# A nanobody at the surface of an acyl-CoA thioester hydrolase

The starting design was a 112-residue nanobody that sat across a proline-rich stretch near the N-terminus of its target, an acyl-CoA thioester hydrolase from Pseudomonadota. Every structure and binding change described here was computed, and none was confirmed by measurement.

Target sequence: MPKPQAWQLNPPSYPFSHRTETRFADMDVLGHINNVSMAGLFEHGRGMFNHAIEVQRRAPGQRWLIASVNLDYIAEAHFPEHVDIASGIARIGNSSWDIASAAFQGGECKATCITTIVLTNADGSAPIPDDLREEFERLRVKAA

Starting nanobody: EVQLVESGGGLVQAGGSLRLSCVASGITFSKSVMAWYRQPPGNERDWVATIPVSGTLYADSVKGRFTVSRDNAKNTLYLQMNSLEPEDTATYYCWDYQSDIWGQGTLVTVSS

Co-folded model of the target and the binder:
Amino acid sequence: MPKPQAWQLNPPSYPFSHRTETRFADMDVLGHINNVSMAGLFEHGRGMFNHAIEVQRRAPGQRWLIASVNLDYIAEAHFPEHVDIASGIARIGNSSWDIASAAFQGGECKATCITTIVLTNADGSAPIPDDLREEFERLRVKAA
Amino acid sequence: EVQLVESGGGLVQAGGSLRLSCVASGITFSKSVMAWYRQPPGNERDWVATIPVSGTLYADSVKGRFTVSRDNAKNTLYLQMNSLEPEDTATYYCWDYQSDIWGQGTLVTVSS
Repeated sequence: MPKPQAWQLNPPSYPFSHRTETRFADMDVLGHINNVSMAGLFEHGRGMFNHAIEVQRRAPGQRWLIASVNLDYIAEAHFPEHVDIASGIARIGNSSWDIASAAFQGGECKATCITTIVLTNADGSAPIPDDLREEFERLRVKAA
Repeated sequence: EVQLVESGGGLVQAGGSLRLSCVASGITFSKSVMAWYRQPPGNERDWVATIPVSGTLYADSVKGRFTVSRDNAKNTLYLQMNSLEPEDTATYYCWDYQSDIWGQGTLVTVSS
């Protein structure tokens, strides 16, 4: 898998952020947030990002399906400090898009995540509607 | 056209507080992603804080001392700076994520 790009580690690259608390149960035996728990933090933050976008766009018979999730662990995160999950749109295809996310603790990037989502209906993959595409454009990451 | 106007800078003694304002026009402010940056004398512009669609992010150097807020009725972004240190001396800029437009800046000088 490719290494994270410099923009992925930079908080101003992201137009959306959700703060989540860390829990005692998230720790591994070394006192660090374990890799499964980090994936769960990304899932929650991605869920909040998707909720903010799709509340007005859910149509009967349409589903947003995860096609892939790619995580890169960069540095150890710690309990009890909160983690901020920053998210934005990194790629827009015809029927799919990528969400780039990064986990920040104390302003330092601890992990990055790229998630590919496909829009589907009863007939298979479906083109992204123009109004949803416009929202994705507004929420693009700054990858320069 | 997007315009950002910062104000509220000045001279303050170490340990003091200052509140900066950035009045925005030409954007849909309630949905805007905005940030504060600062440029210390002779140095590059440093990120201070971002107020994204949801949440707020702070640089480690200002965490716990600075607070960003917005007033959508006044189209104004605020930076509340407490426990100021001489290292906080800089020209402070607001920035609009969507338009990539900067304000002209407001100078903050923290004396010891």

Residues are numbered sequentially along each chain, without an antibody numbering scheme. The nanobody's framework residue Trp47 rested on target Pro11 and Pro12, and Val33 of CDR1 touched target Pro15. CDR2 followed the target strand at Phe16 and Ser17, while CDR3 placed Tyr97 against target Ser13, Tyr14, Pro15 and Lys142. Each step mutated the best design so far, called the template.

## CDR1 and CDR3 around target Pro15

Step 1 introduced p.Val33Thr/p.Tyr97Phe. If tested, this variant would be expected to come out ahead of the starting design, and it became the template. Threonine, similar to valine in shape, stayed against target Pro15 and added a hydrogen bond to its backbone. Phe97 kept the ring contacts but gave up tyrosine's hydrogen bonds to the backbone of target Ser13, Arg140 and Lys142. Either mutation could have supplied the gain.

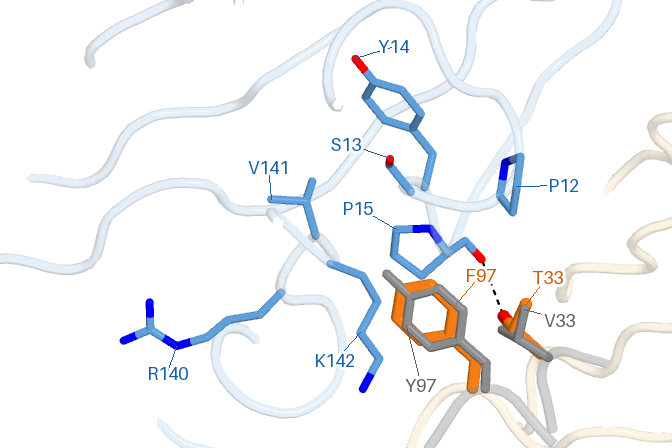
The p.Val33Thr/p.Tyr97Phe sites, with old side chains in gray, new ones in orange and target residues, including Pro15 and Lys142, in blue. Throughout, dashed lines are the polar contacts of just the one model drawn; only those that persist from model to model count as bonds in the text.

## CDR2 and CDR3 along the target's strand and loops

Step 2 made p.Thr56Gln/p.Gln98Trp, and modeling suggested that the binder lost much of its affinity. Binder Thr56 had only grazed target Ser17, Arg19 and Asp84, whereas Gln98 had hydrogen-bonded to the backbone of target Arg138. The variant could not be placed reliably, so a poor fit for the bulky tryptophan was only one possible cause.

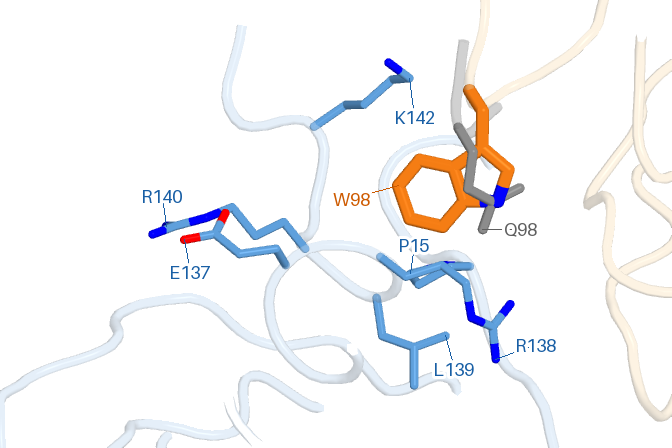
The p.Gln98Trp mutation beside target Glu137, Arg138 and Arg140.

Step 3 tried p.Gly55Arg/p.Phe97Arg, which, according to the prediction, bound far worse than the template. Binder Gly55 had sat at the fringe, near target Ser17. No trustworthy pose emerged, but replacing the Phe97 ring with a positive charge beside target Lys142 was plausibly unfavorable.

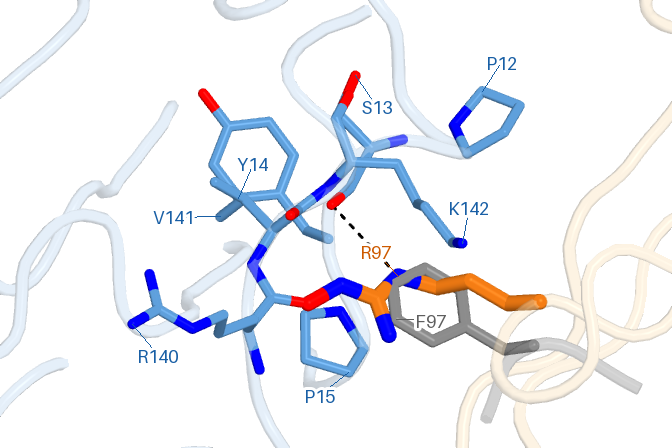
The p.Phe97Arg mutation among target Tyr14, Pro15 and Lys142.

In step 4, binding was assessed for p.Ser54Trp/p.Gly55Asn and predicted to be weaker than the template's. Binder Ser54 had lain against target Phe16, its backbone hydrogen-bonded to target Ser17. The new arrangement was uncertain, though added bulk and the loss of a flexible glycine may have strained CDR2.

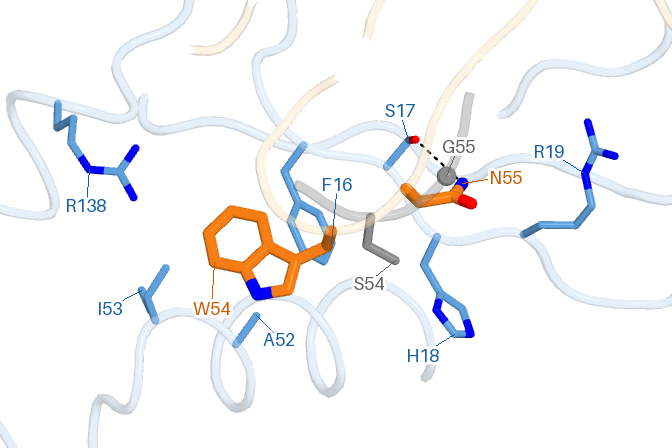
The p.Ser54Trp/p.Gly55Asn pair near target Phe16, Ser17 and His18.

Step 5 made p.Leu57Tyr alone, and the prediction was that a test would put it far behind the template. Leucine had contacted target Ser17 and Asp84. The variant found no convincing position, and one inference was that a long, rigid aromatic side chain fitted poorly against these strands.

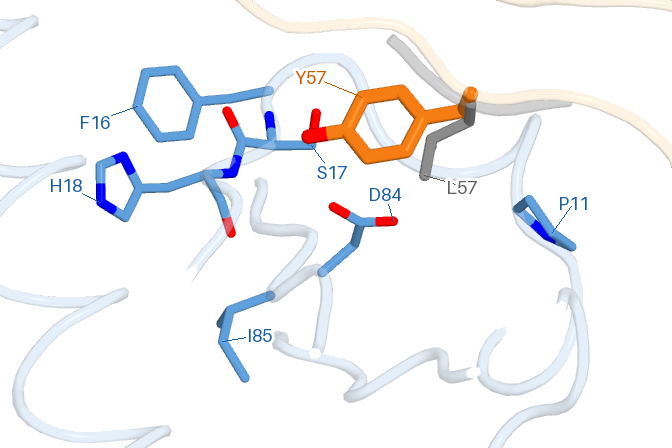
The p.Leu57Tyr variant laid onto the earlier design's pose, near target Pro11, Ser17 and Asp84.

Step 6 combined p.Leu57Phe/p.Phe97Pro, and modeling pointed to a large loss of affinity. There was no dependable complex to inspect. A ring at binder position 57 may again have been awkward beside target Asp84, while proline lacks both the aromatic face that had covered target Pro15 and a backbone NH for hydrogen bonding.

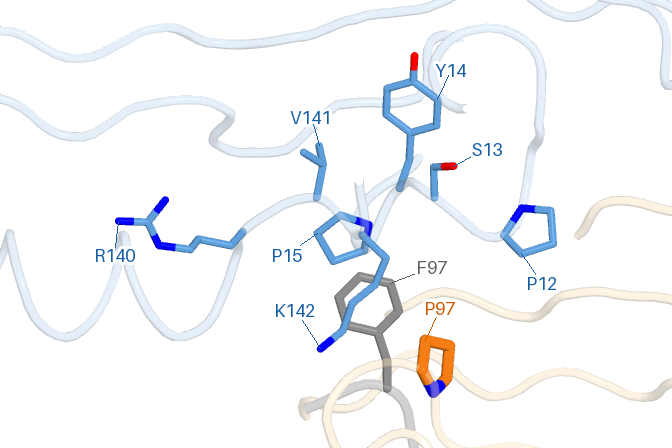
The p.Phe97Pro mutation beside target Ser13, Pro15 and Lys142.

Step 7 introduced p.Pro52Phe in CDR2. According to the prediction, it bound far better, and it became the template. Proline had touched only target Phe16 in the preceding template, but phenylalanine spread across Pro15, Phe16 and Ser17, probably burying more surface. Elsewhere, binder Leu57 reached target Pro11, and binder Asp60 hydrogen-bonded to the backbone of target Gly107, although this brought it near the like charge of target Glu108.

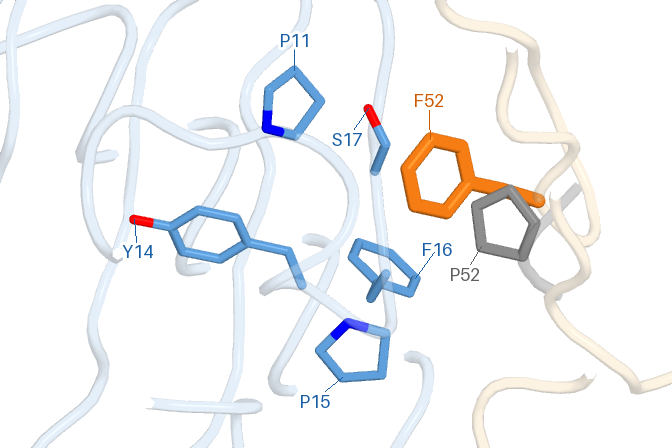
The p.Pro52Phe mutation with target Pro15, Phe16 and Ser17.

For step 8, p.Leu57Trp/p.Phe97Tyr, computed binding was much weaker than that of the new template. Binder Leu57 had nestled among target Pro11, Asp84 and Phe104, and the variant had no reliable pose. Since Tyr97 had been accommodated in the starting design, tryptophan was the likelier problem, though it was not tried alone.

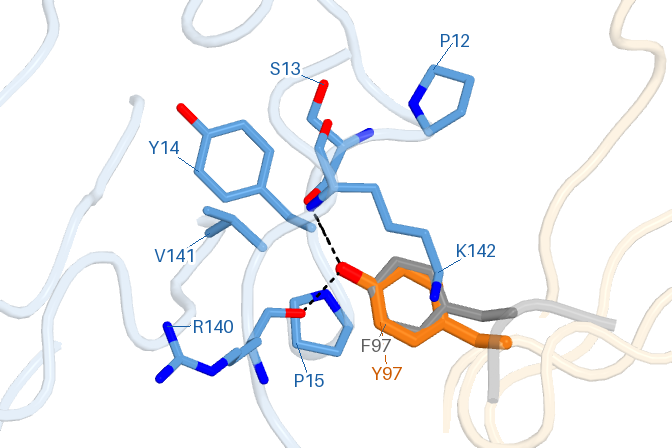
The p.Phe97Tyr mutation near target Ser13, Arg140 and Lys142.

## Side chains facing target Pro11 to Ser17

Step 9 made p.Phe52His/p.Ser54Asn, which would be expected to fall behind the template if tested. Histidine kept phenylalanine's contacts and added hydrogen bonds to target Tyr14 and Ser17, while asparagine leaned on target Phe16. However, binder Ile-sized Leu57 lost target Phe104, and binder Tyr58 and Asp60 lost their hydrogen bonds to target Gly107. The local gains apparently did not repay the more distant losses.

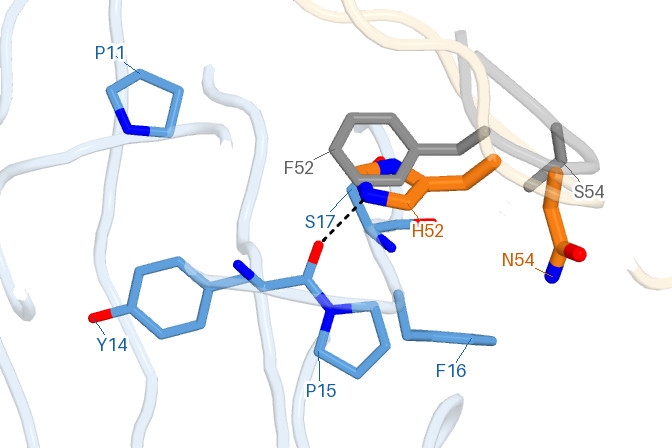
The p.Phe52His/p.Ser54Asn pair alongside target Tyr14, Phe16 and Ser17.

Upon p.Phe52Leu/p.Phe97Val in step 10, modeling suggested that affinity dropped sharply. Both binder rings had touched target Pro15 and its neighbors. Smaller, branched side chains may have covered that loop poorly despite being hydrophobic, but the complex was too uncertain to show it.

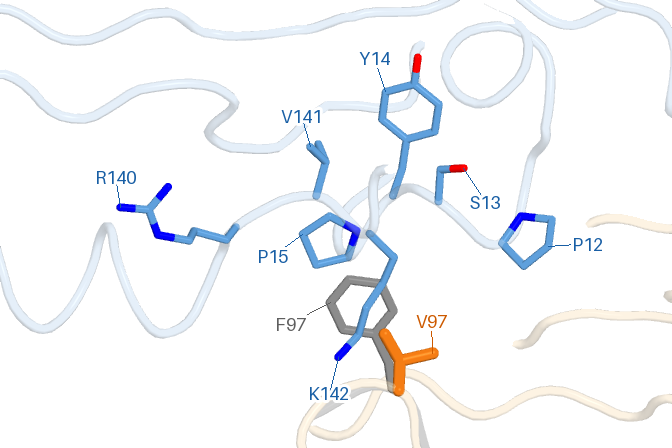
The p.Phe97Val mutation, with the variant laid onto the earlier design's pose, near target Pro15 and Lys142.

Step 11 brought p.Phe52Tyr/p.Leu57Ile, which the prediction had binding better than the template, so both mutations were carried forward. Tyrosine preserved the ring contacts and added hydrogen bonds to the backbone of target Pro11 and Tyr14. Isoleucine met the same target residues as leucine, and binder Ser54 gained a hydrogen bond to the backbone of target Ser17. The step did not separate the new hydroxyl from the altered branching.

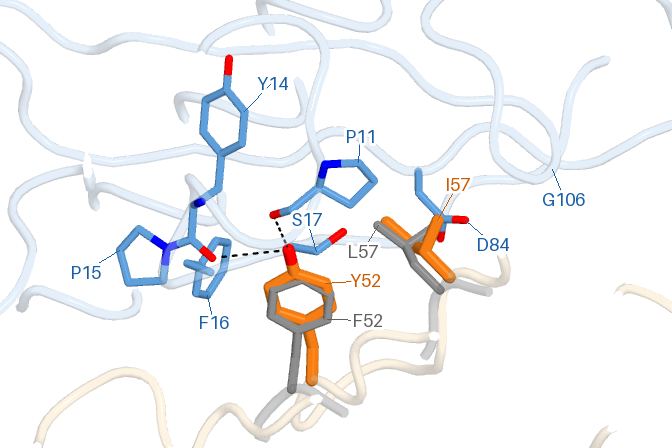
The p.Phe52Tyr/p.Leu57Ile pair with target Pro11, Tyr14, Phe16 and Asp84.

Step 12 assessed p.Phe97Gly, and predicted binding was weaker than the template's. Glycine kept the backbone hydrogen bond to target Lys142 but lost the packing against that residue and target Ser13, Tyr14 and Pro15. Binder Tyr52 also lost its bond to target Tyr14. As a lone mutation, this indicated that the Phe97 side chain mattered.

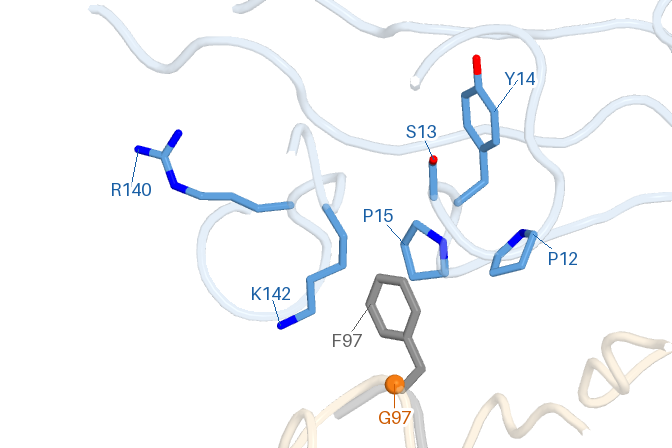
The p.Phe97Gly mutation facing target Ser13, Tyr14, Pro15 and Lys142.

Step 13 tried p.Ile57Leu/p.Phe97Leu, and a test would be expected to place it behind the template. Both leucines retained their predecessors' packing partners, but hydrogen bonds disappeared between the backbone of binder residue 97 and target Lys142, and between binder Tyr52 and target Tyr14. A new salt bridge from binder Asp100 to target Lys142 seemingly could not compensate.

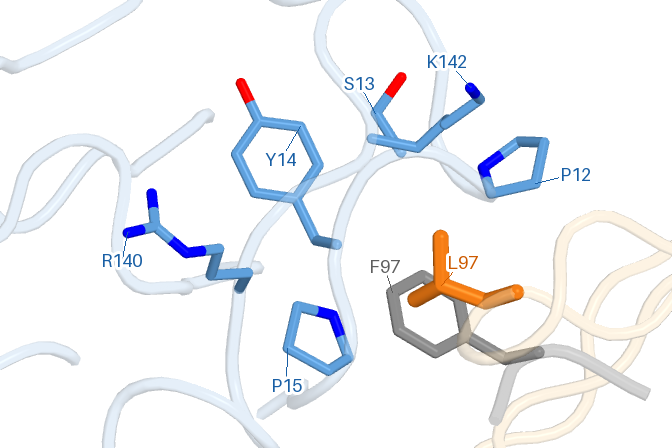
The p.Phe97Leu mutation beside target Tyr14, Pro15 and Lys142.

With p.Tyr52Ser in step 14, modeling suggested that the binder lost affinity. Serine touched target Phe16 and hydrogen-bonded to the backbone of target Ser17, but no longer reached Pro11, Tyr14 or Pro15. Binder contacts with target Phe104 and Gly107 also suffered, as in the histidine variant, hinting that a larger ring helped seat the rest of the interface.

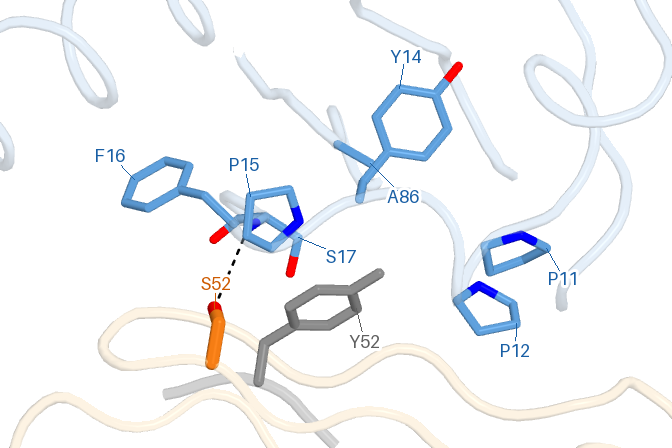
The p.Tyr52Ser mutation near target Pro11, Pro15, Phe16 and Ser17.

Step 15 made p.Tyr52Phe/p.Tyr58Gly. According to the prediction, it bound about as well as the template, which was retained. Phe52 kept the ring packing without the hydroxyl's hydrogen bonds, and binder Gly58 preserved the backbone pairing with target Gly107. Neither that hydroxyl nor the Tyr58 side chain appeared essential, although opposing effects could have canceled.

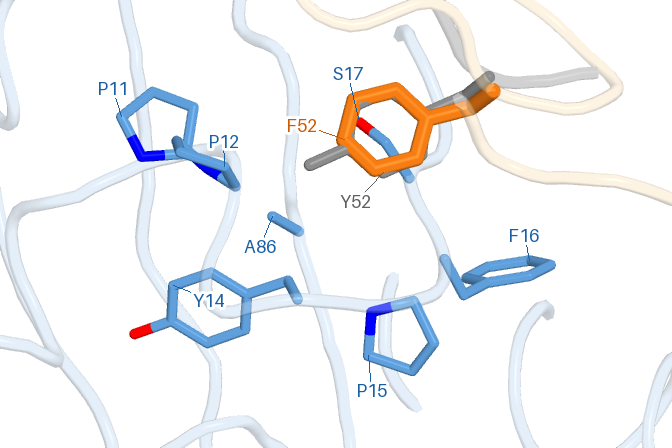
The p.Tyr52Phe mutation with target Pro11, Tyr14, Pro15 and Phe16.

## The interface as a whole

The best design came from step 11 and carried p.Val33Thr/p.Pro52Tyr/p.Leu57Ile/p.Tyr97Phe. It was predicted to bind far better than the starting nanobody, with a confidently modeled interface.

Final nanobody: EVQLVESGGGLVQAGGSLRLSCVASGITFSKSTMAWYRQPPGNERDWVATIYVSGTIYADSVKGRFTVSRDNAKNTLYLQMNSLEPEDTATYYCWDFQSDIWGQGTLVTVSS

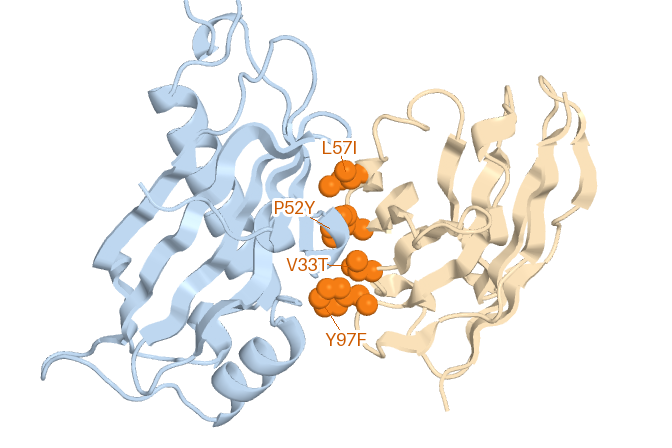
The final complex, with the target in pale blue, the binder in pale orange and side chains that differ from the start as orange spheres.

The predictions favored aromatic rings around target Pro15: tyrosine or phenylalanine at binder position 52, the site of the clearest gain, and phenylalanine at 97. They also favored a branched aliphatic side chain at binder position 57, against target Pro11, Asp84 and Phe104. Around this core, the best design hydrogen-bonded to the target backbone through Thr33, Ser54, Asp60 and the main chain of residue 58.

The predictions argued against aromatic residues at binder position 57 and against trading the rings at 52 or 97 for smaller side chains. Arginine at 97 and bulkier residues at 54 to 56 or 98 also looked best avoided, although that evidence came only from paired mutations.